Changing a minibinder against a Truepera LuxR-family regulator

The target is a LuxR-family transcriptional regulator from Truepera, possibly represented here by one domain. Its site is a largely nonpolar helix face bordered by charged residues and loops. The binder has 65 residues. All structures and binding outcomes here come from computation, not experiment.

Target sequence: MHVWVFSDVRLLQRGLIELVTHLGFTAHAIHTPEVEVALWHLKRTAPPFPPPPPLPTLALFSGTEDDVIRLLQRGYRGYLSPQDDDAQLFKALQALRRGEIWASRELLTRTIGSLSTPQLTEREREVLGLLAQGLSNRAIGERLGISERTVKTHVANLFDKFGVRTRLELAAQVQP

Starting binder: MRKFSDEEVEEIFEALLEYVEENDPELLERFSKEDLRQFVRIMRYIGNLTLEQMLERMKREVEEL

Modelled complex:
Amino acid sequence: MHVWVFSDVRLLQRGLIELVTHLGFTAHAIHTPEVEVALWHLKRTAPPFPPPPPLPTLALFSGTEDDVIRLLQRGYRGYLSPQDDDAQLFKALQALRRGEIWASRELLTRTIGSLSTPQLTEREREVLGLLAQGLSNRAIGERLGISERTVKTHVANLFDKFGVRTRLELAAQVQP
Amino acid sequence: MRKFSDEEVEEIFEALLEYVEENDPELLERFSKEDLRQFVRIMRYIGNLTLEQMLERMKREVEEL
Repeated sequence: MHVWVFSDVRLLQRGLIELVTHLGFTAHAIHTPEVEVALWHLKRTAPPFPPPPPLPTLALFSGTEDDVIRLLQRGYRGYLSPQDDDAQLFKALQALRRGEIWASRELLTRTIGSLSTPQLTEREREVLGLLAQGLSNRAIGERLGISERTVKTHVANLFDKFGVRTRLELAAQVQP
Repeated sequence: MRKFSDEEVEEIFEALLEYVEENDPELLERFSKEDLRQFVRIMRYIGNLTLEQMLERMKREVEEL
């Protein structure tokens, strides 16, 4: 099996290439025609997560169940914690090659249940509606009776839930 | 198939920090502690890499900059 291994941390990318090779697979540092699956190490920095490449992709990531749901919604086909052992990594990569998804049944059910729209809090829905009308964060805060700082927190959560990187992309999500 | 505990990884990580500080202390400024901890975890699954072998991998990363 040919595996594309990626990390923004070169030391970790090289280490993961060694690990994947140790498991008996062929590791690639770049996307080549032979690659069948990808293993992408994702830093827990700030959402949104990058979109996966156009092949079955296993996210190696340390995060919450909500983060995993967002990864699966972005099109990743599996999730593995850095805390999981190499036997789990081996099984996950083989499952993805077979077209299977590597995630718990509970997380898959929650992910499927939210495919049409992300679950929003009432406040997040209000902020999104005003944002889509073109109001600034300050104007949204004035309308809702909350601070601009609180609005920024809601907007950041909305970016994360919709998996978008710009205010324009977020506003486009509320098409009638 | 042997899983290493977080305690075992932490012990090796601390030993690596001491070893690098004694041999090439400036190298520690090039890596975050969290990234080095994950590196130790990965190397531990591969096998019994020595602290010297881990240090050499760290140096190789820096030399390509």

The target helix presents L11, L12, G15, L16 and L19, with R10, R14 and E18 along one edge. Nearby lie K43 and a stretch from P82 to D86. The binder meets this surface mainly with its third and fourth helices. Each candidate is made from the running best, initially the starting design, and compared with it.

The first candidate makes D35L, Y45F and I46V in the third helix. D35 touches target V9 and forms a salt bridge with target K43, Y45 lies against target D85 and D86, and I46 against target E18 and L19. Computed binding goes down, with no reliable pose. Losing a charge, a hydroxyl or some nonpolar bulk could each contribute.

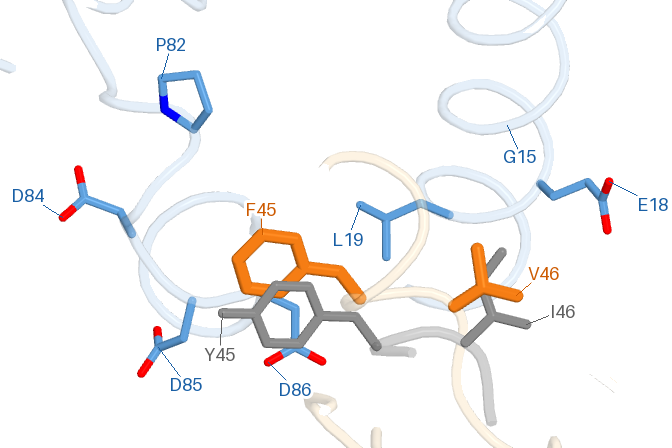
Y45F and I46V, laid onto the earlier pose near target E18, L19, D85 and D86, with old side chains gray, new ones orange and target residues blue. The close-ups each come from a single predicted structure, whose polar contacts are dashed; the description keeps to bonds found in a majority of the models.

Next come F39L and I46N, replacing the third-helix contacts with target L11 and with target E18 and L19, respectively. The pair is predicted to weaken binding, and the binder cannot be placed confidently. Leucine offers less surface than phenylalanine, and polar asparagine may suit target L19 poorly.

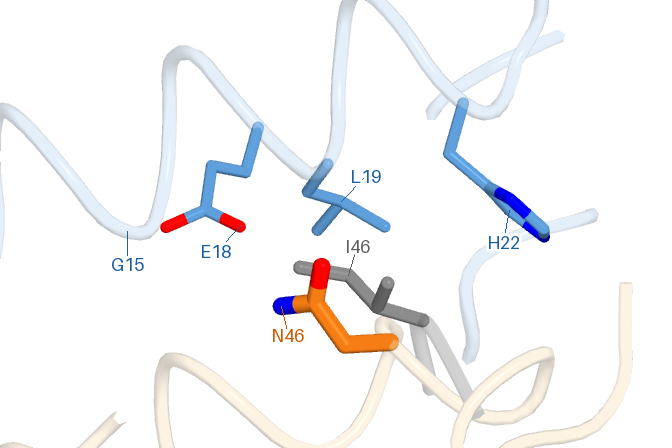
I46N, laid onto the earlier pose beside target G15, E18, L19 and H22.

Another candidate combines F31L, I42V and E64Y. Loop residue F31 touches target L11, third-helix I42 covers target G15, L16 and L19, and fourth-helix E64 pairs with target R10 and R14. It ranks worse, with an uncertain pose. Glycine leaves a hollow on a helix face, which the shorter valine may fill less well, though the other changes could matter equally.

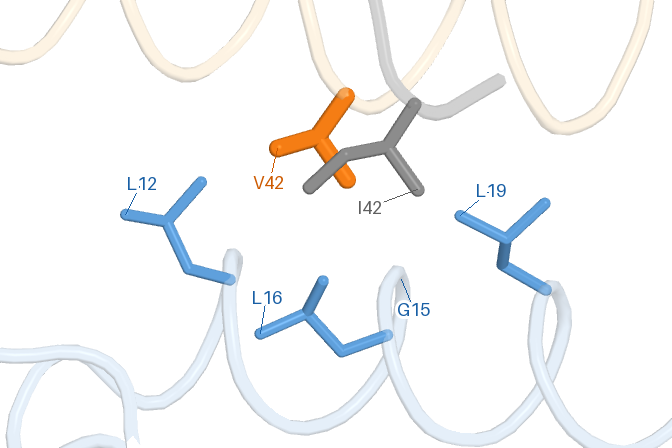
I42V with target L12, G15, L16 and L19.

I42L and E64D alter the side chains over target G15 and beside the two target arginines. The result is a poorer predicted binder without a dependable pose. Both changes preserve chemical character, so branching or reach may be responsible.

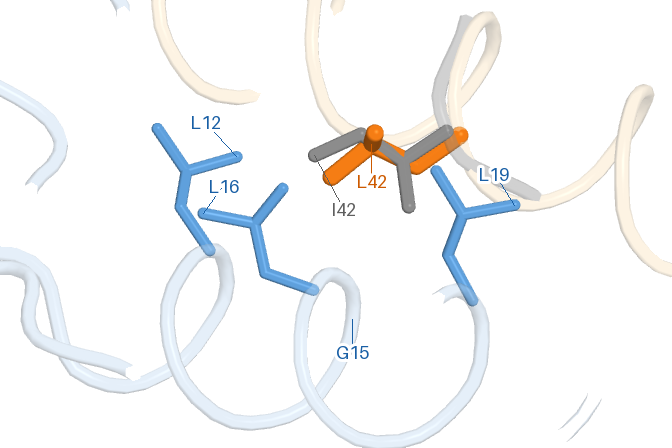
I42L among target L12, G15, L16 and L19.

D35L returns alongside I46L and E61Q. D35 pairs with target K43, I46 meets target E18 and L19, and fourth-helix E61 touches target R10 and L11 while pairing with R10 and R14. These changes are predicted to diminish binding, and no trustworthy pose emerges. Removing two acids that face positive charges is a plausible cause.

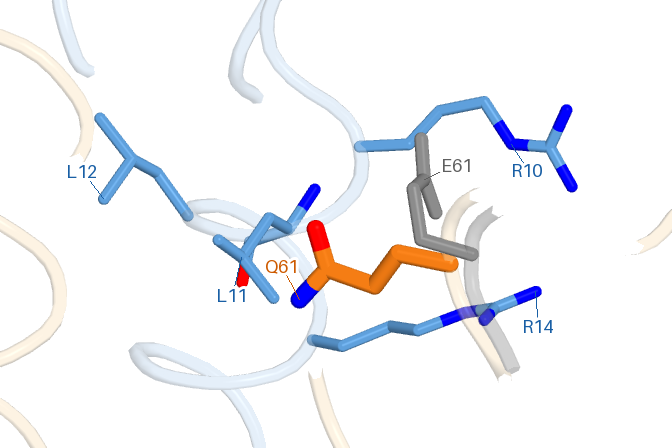
E61Q, laid onto the earlier pose near target R10, L11, L12 and R14.

The following candidate carries I42T, R57E and E64R. I42 covers target G15, while fourth-helix R57 pairs with target E18 and E64 with the target arginines. Computed binding goes down and the placement is unreliable. In the original arrangement, both reversals would bring like charges together, and threonine would put a hydroxyl on a nonpolar patch.

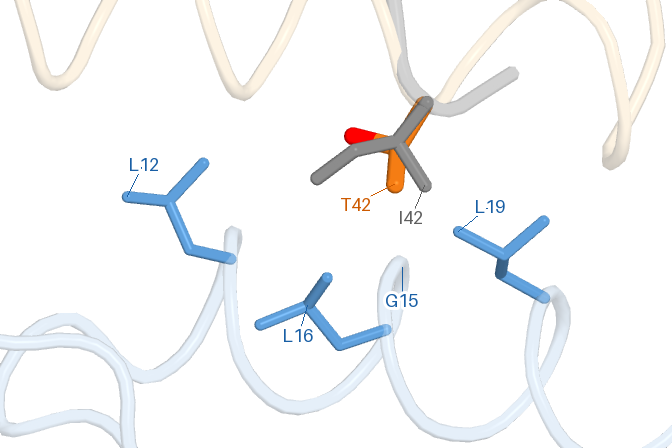
I42T facing target L12, G15, L16 and L19.

I46A and M58L change the contact with target E18 and L19 and a fourth-helix contact with target L11. This candidate ranks worse, its pose unresolved. Alanine may leave L19 uncovered, and leucine may not bend to fit as methionine does.

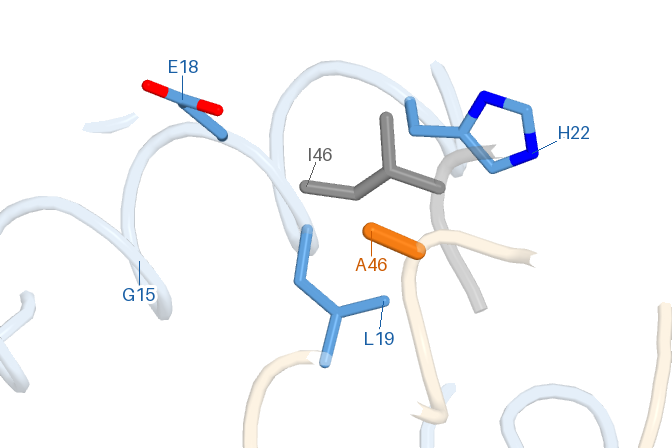
I46A beside target G15, E18, L19 and H22.

F31H, Q38R and I42L come together next. F31 rests on target L11, third-helix Q38 on target L12, and I42 over target G15. The combination is predicted to weaken binding and yields no convincing pose. Arginine might be repelled by nearby target K43, but I42L also appeared in an earlier poorer candidate.

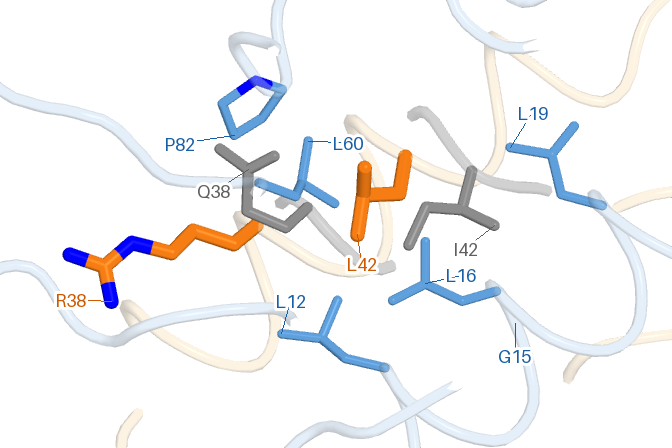
I42L and Q38R near target L12, G15, L16, L19, L60 and P82.

K3H and S32D change two loop residues that have no steady contact with the target. Computed binding goes up, and this becomes the running best. H3 now lies against target D85, and D32 forms a salt bridge with target K43. Adding contacts at the rim while preserving the center probably helps, though the two contributions cannot be separated.

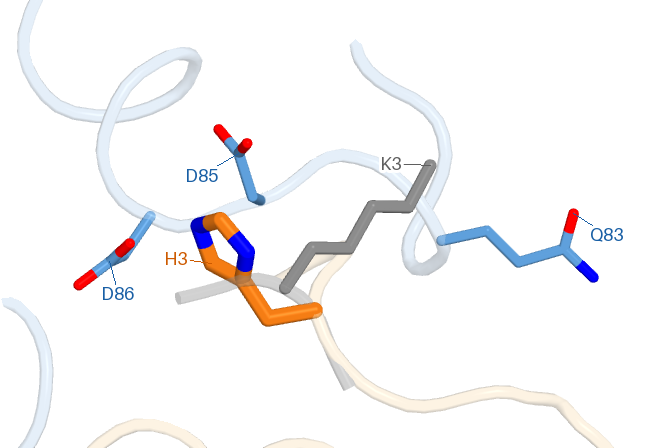
K3H near target Q83, D85 and D86.

Then come R2K and F39W. Loop residue R2 only grazes target D85 and D86, and F39 sits on target L11. Computed binding is about the same, so neither is kept. K2 makes no lasting contact, while W39 still meets L11. The larger ring appears tolerated but finds no new partner.

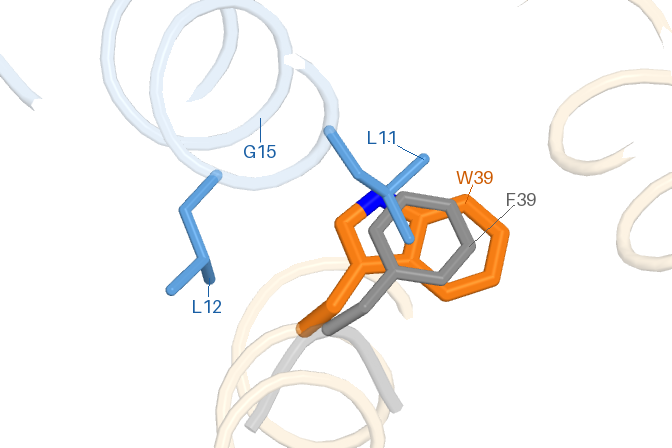
F39W with target L11, L12 and G15.

F31Y and Q38E alter the ring on target L11 and the glutamine now touching target L12 and P82. The candidate is a better predicted binder, and both changes carry forward. Y31 stays on L11. E38 keeps L12 and adds a hydrogen bond to target H41 and a salt bridge with target K43, although it leaves P82 and binder R41 stops packing against target Q83. The new polar contacts may explain the gain, but Y31 could share the credit.

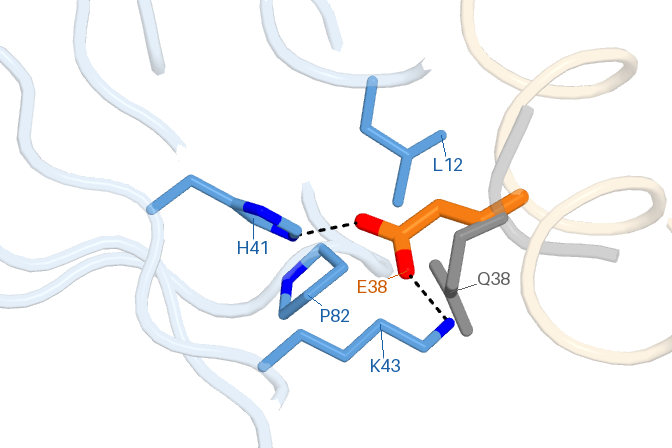
Q38E among target L12, H41, K43 and P82.

The next changes are D35E and L65D. D35 now touches target V9 and K43 and pairs with target K43 and R44, while L65, at the binder's end, rests on target R10. Computed binding goes down sharply. E35 retains only V9, and binder E38 also loses its bridge to K43. There are gains: D65 pairs with R10, binder R41 touches target P82, and binder Y45 hydrogen-bonds to the backbone of target D84. These apparently cannot offset the disruption, suggesting that an acid's length matters as well as its charge.

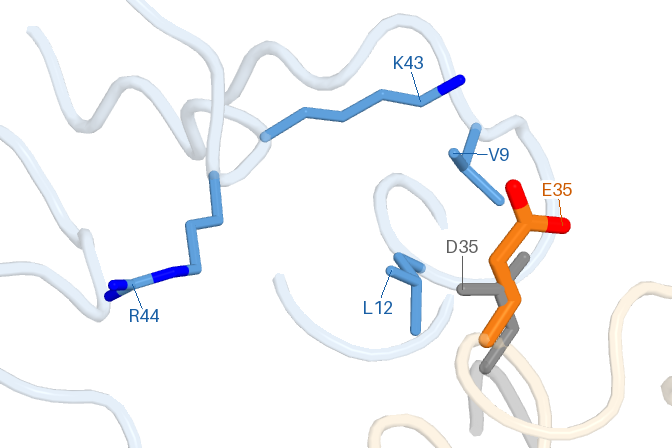
D35E near target V9, L12, K43 and R44.

I42M and E64M replace the isoleucine on target G15, L16 and L19 and the glutamate now paired with target R14. The candidate ranks about the same and is set aside. M42 covers target L12, G15 and L16, while M64 only brushes R14. Binder Y45 trades target D85 for H22, binder I46 loses target E18 and H22, and the backbone of binder R30 hydrogen-bonds to target R44. Flexible methionine seems to fit, with gains and losses perhaps cancelling.

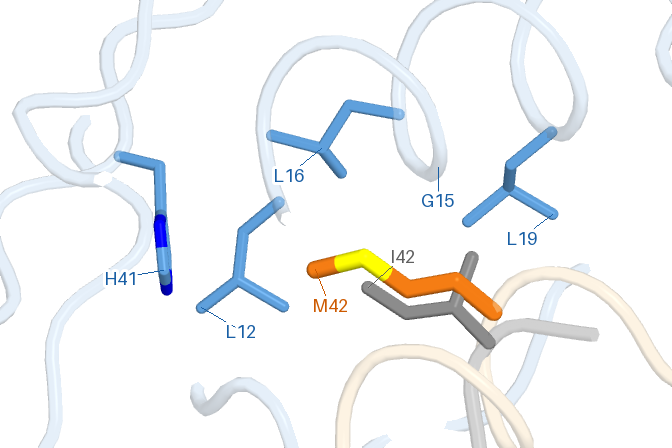
I42M with target L12, G15, L16, L19 and H41.

Another candidate makes F39R, Y45H and R60Q. F39 contacts target L11, Y45 contacts target D85 and D86, and fourth-helix R60 scarcely reaches target R14. It is a far poorer predicted binder, with no credible pose. A charge against nonpolar L11 is a likely culprit, though it is not tested alone.

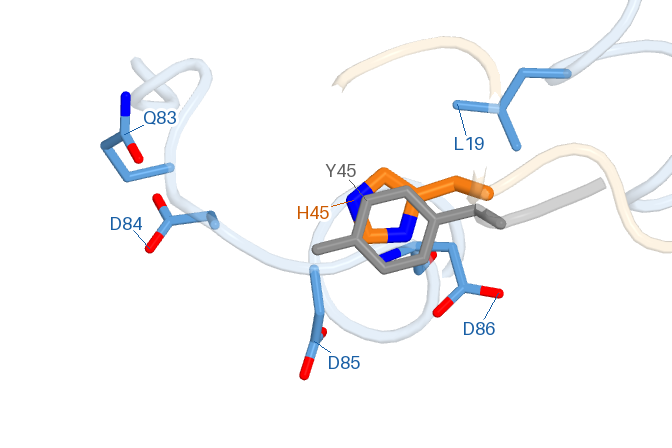
Y45H, laid onto the earlier pose near target L19 and Q83 through D86.

R2G, E38L and Y45T follow. R2 has no steady contact, E38 engages target L12, H41 and K43, and Y45 lies on target D85 and D86. Together they are predicted to boost binding, and all are kept. L38 packs against target L12 and P82, T45 against target L19 and D86, and G2 just brushes D86. Binder D35 gains target L12 but loses its bridge to target R44, and binder M43 leaves target G15. Better nonpolar packing may outweigh the lost polar contacts, so position 38 evidently does not need an acid.

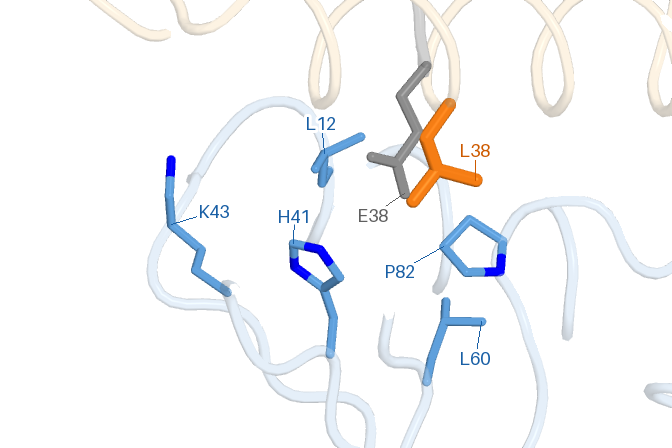
E38L among target L12, H41, K43, L60 and P82.

This last candidate is the overall best. It carries R2G, K3H, F31Y, S32D, Q38L and Y45T, ranks far better than the start, and has a confidently predicted interface.

Final binder: MGHFSDEEVEEIFEALLEYVEENDPELLERYDKEDLRLFVRIMRTIGNLTLEQMLERMKREVEEL

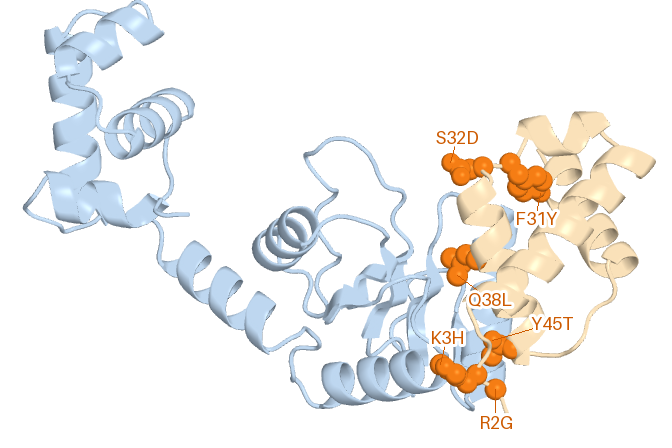
The final complex, with the target pale blue, the binder pale orange and side chains that differ from the start as orange spheres.

The predictions favor a binder that covers the target's nonpolar helix face: aromatic rings at 31 and 39 with M58 around target L11, leucine at 38 against target L12 and P82, and isoleucines at 42 and 46 over target G15 through L19. Methionine also appears tolerated at 42, and compact threonine at 45 reaches target L19 and D86. At the rim, they favor D35 facing target K43, R57 facing target E18, E61 facing target R14, and H3 hydrogen-bonded to target D85.

The predictions discourage shrinking the isoleucines, making the central contacts polar or charged, neutralizing or reversing the paired rim charges at 35, 57 and 61, and lengthening D35. Because every candidate combines changes, these preferences describe combinations more firmly than any single position.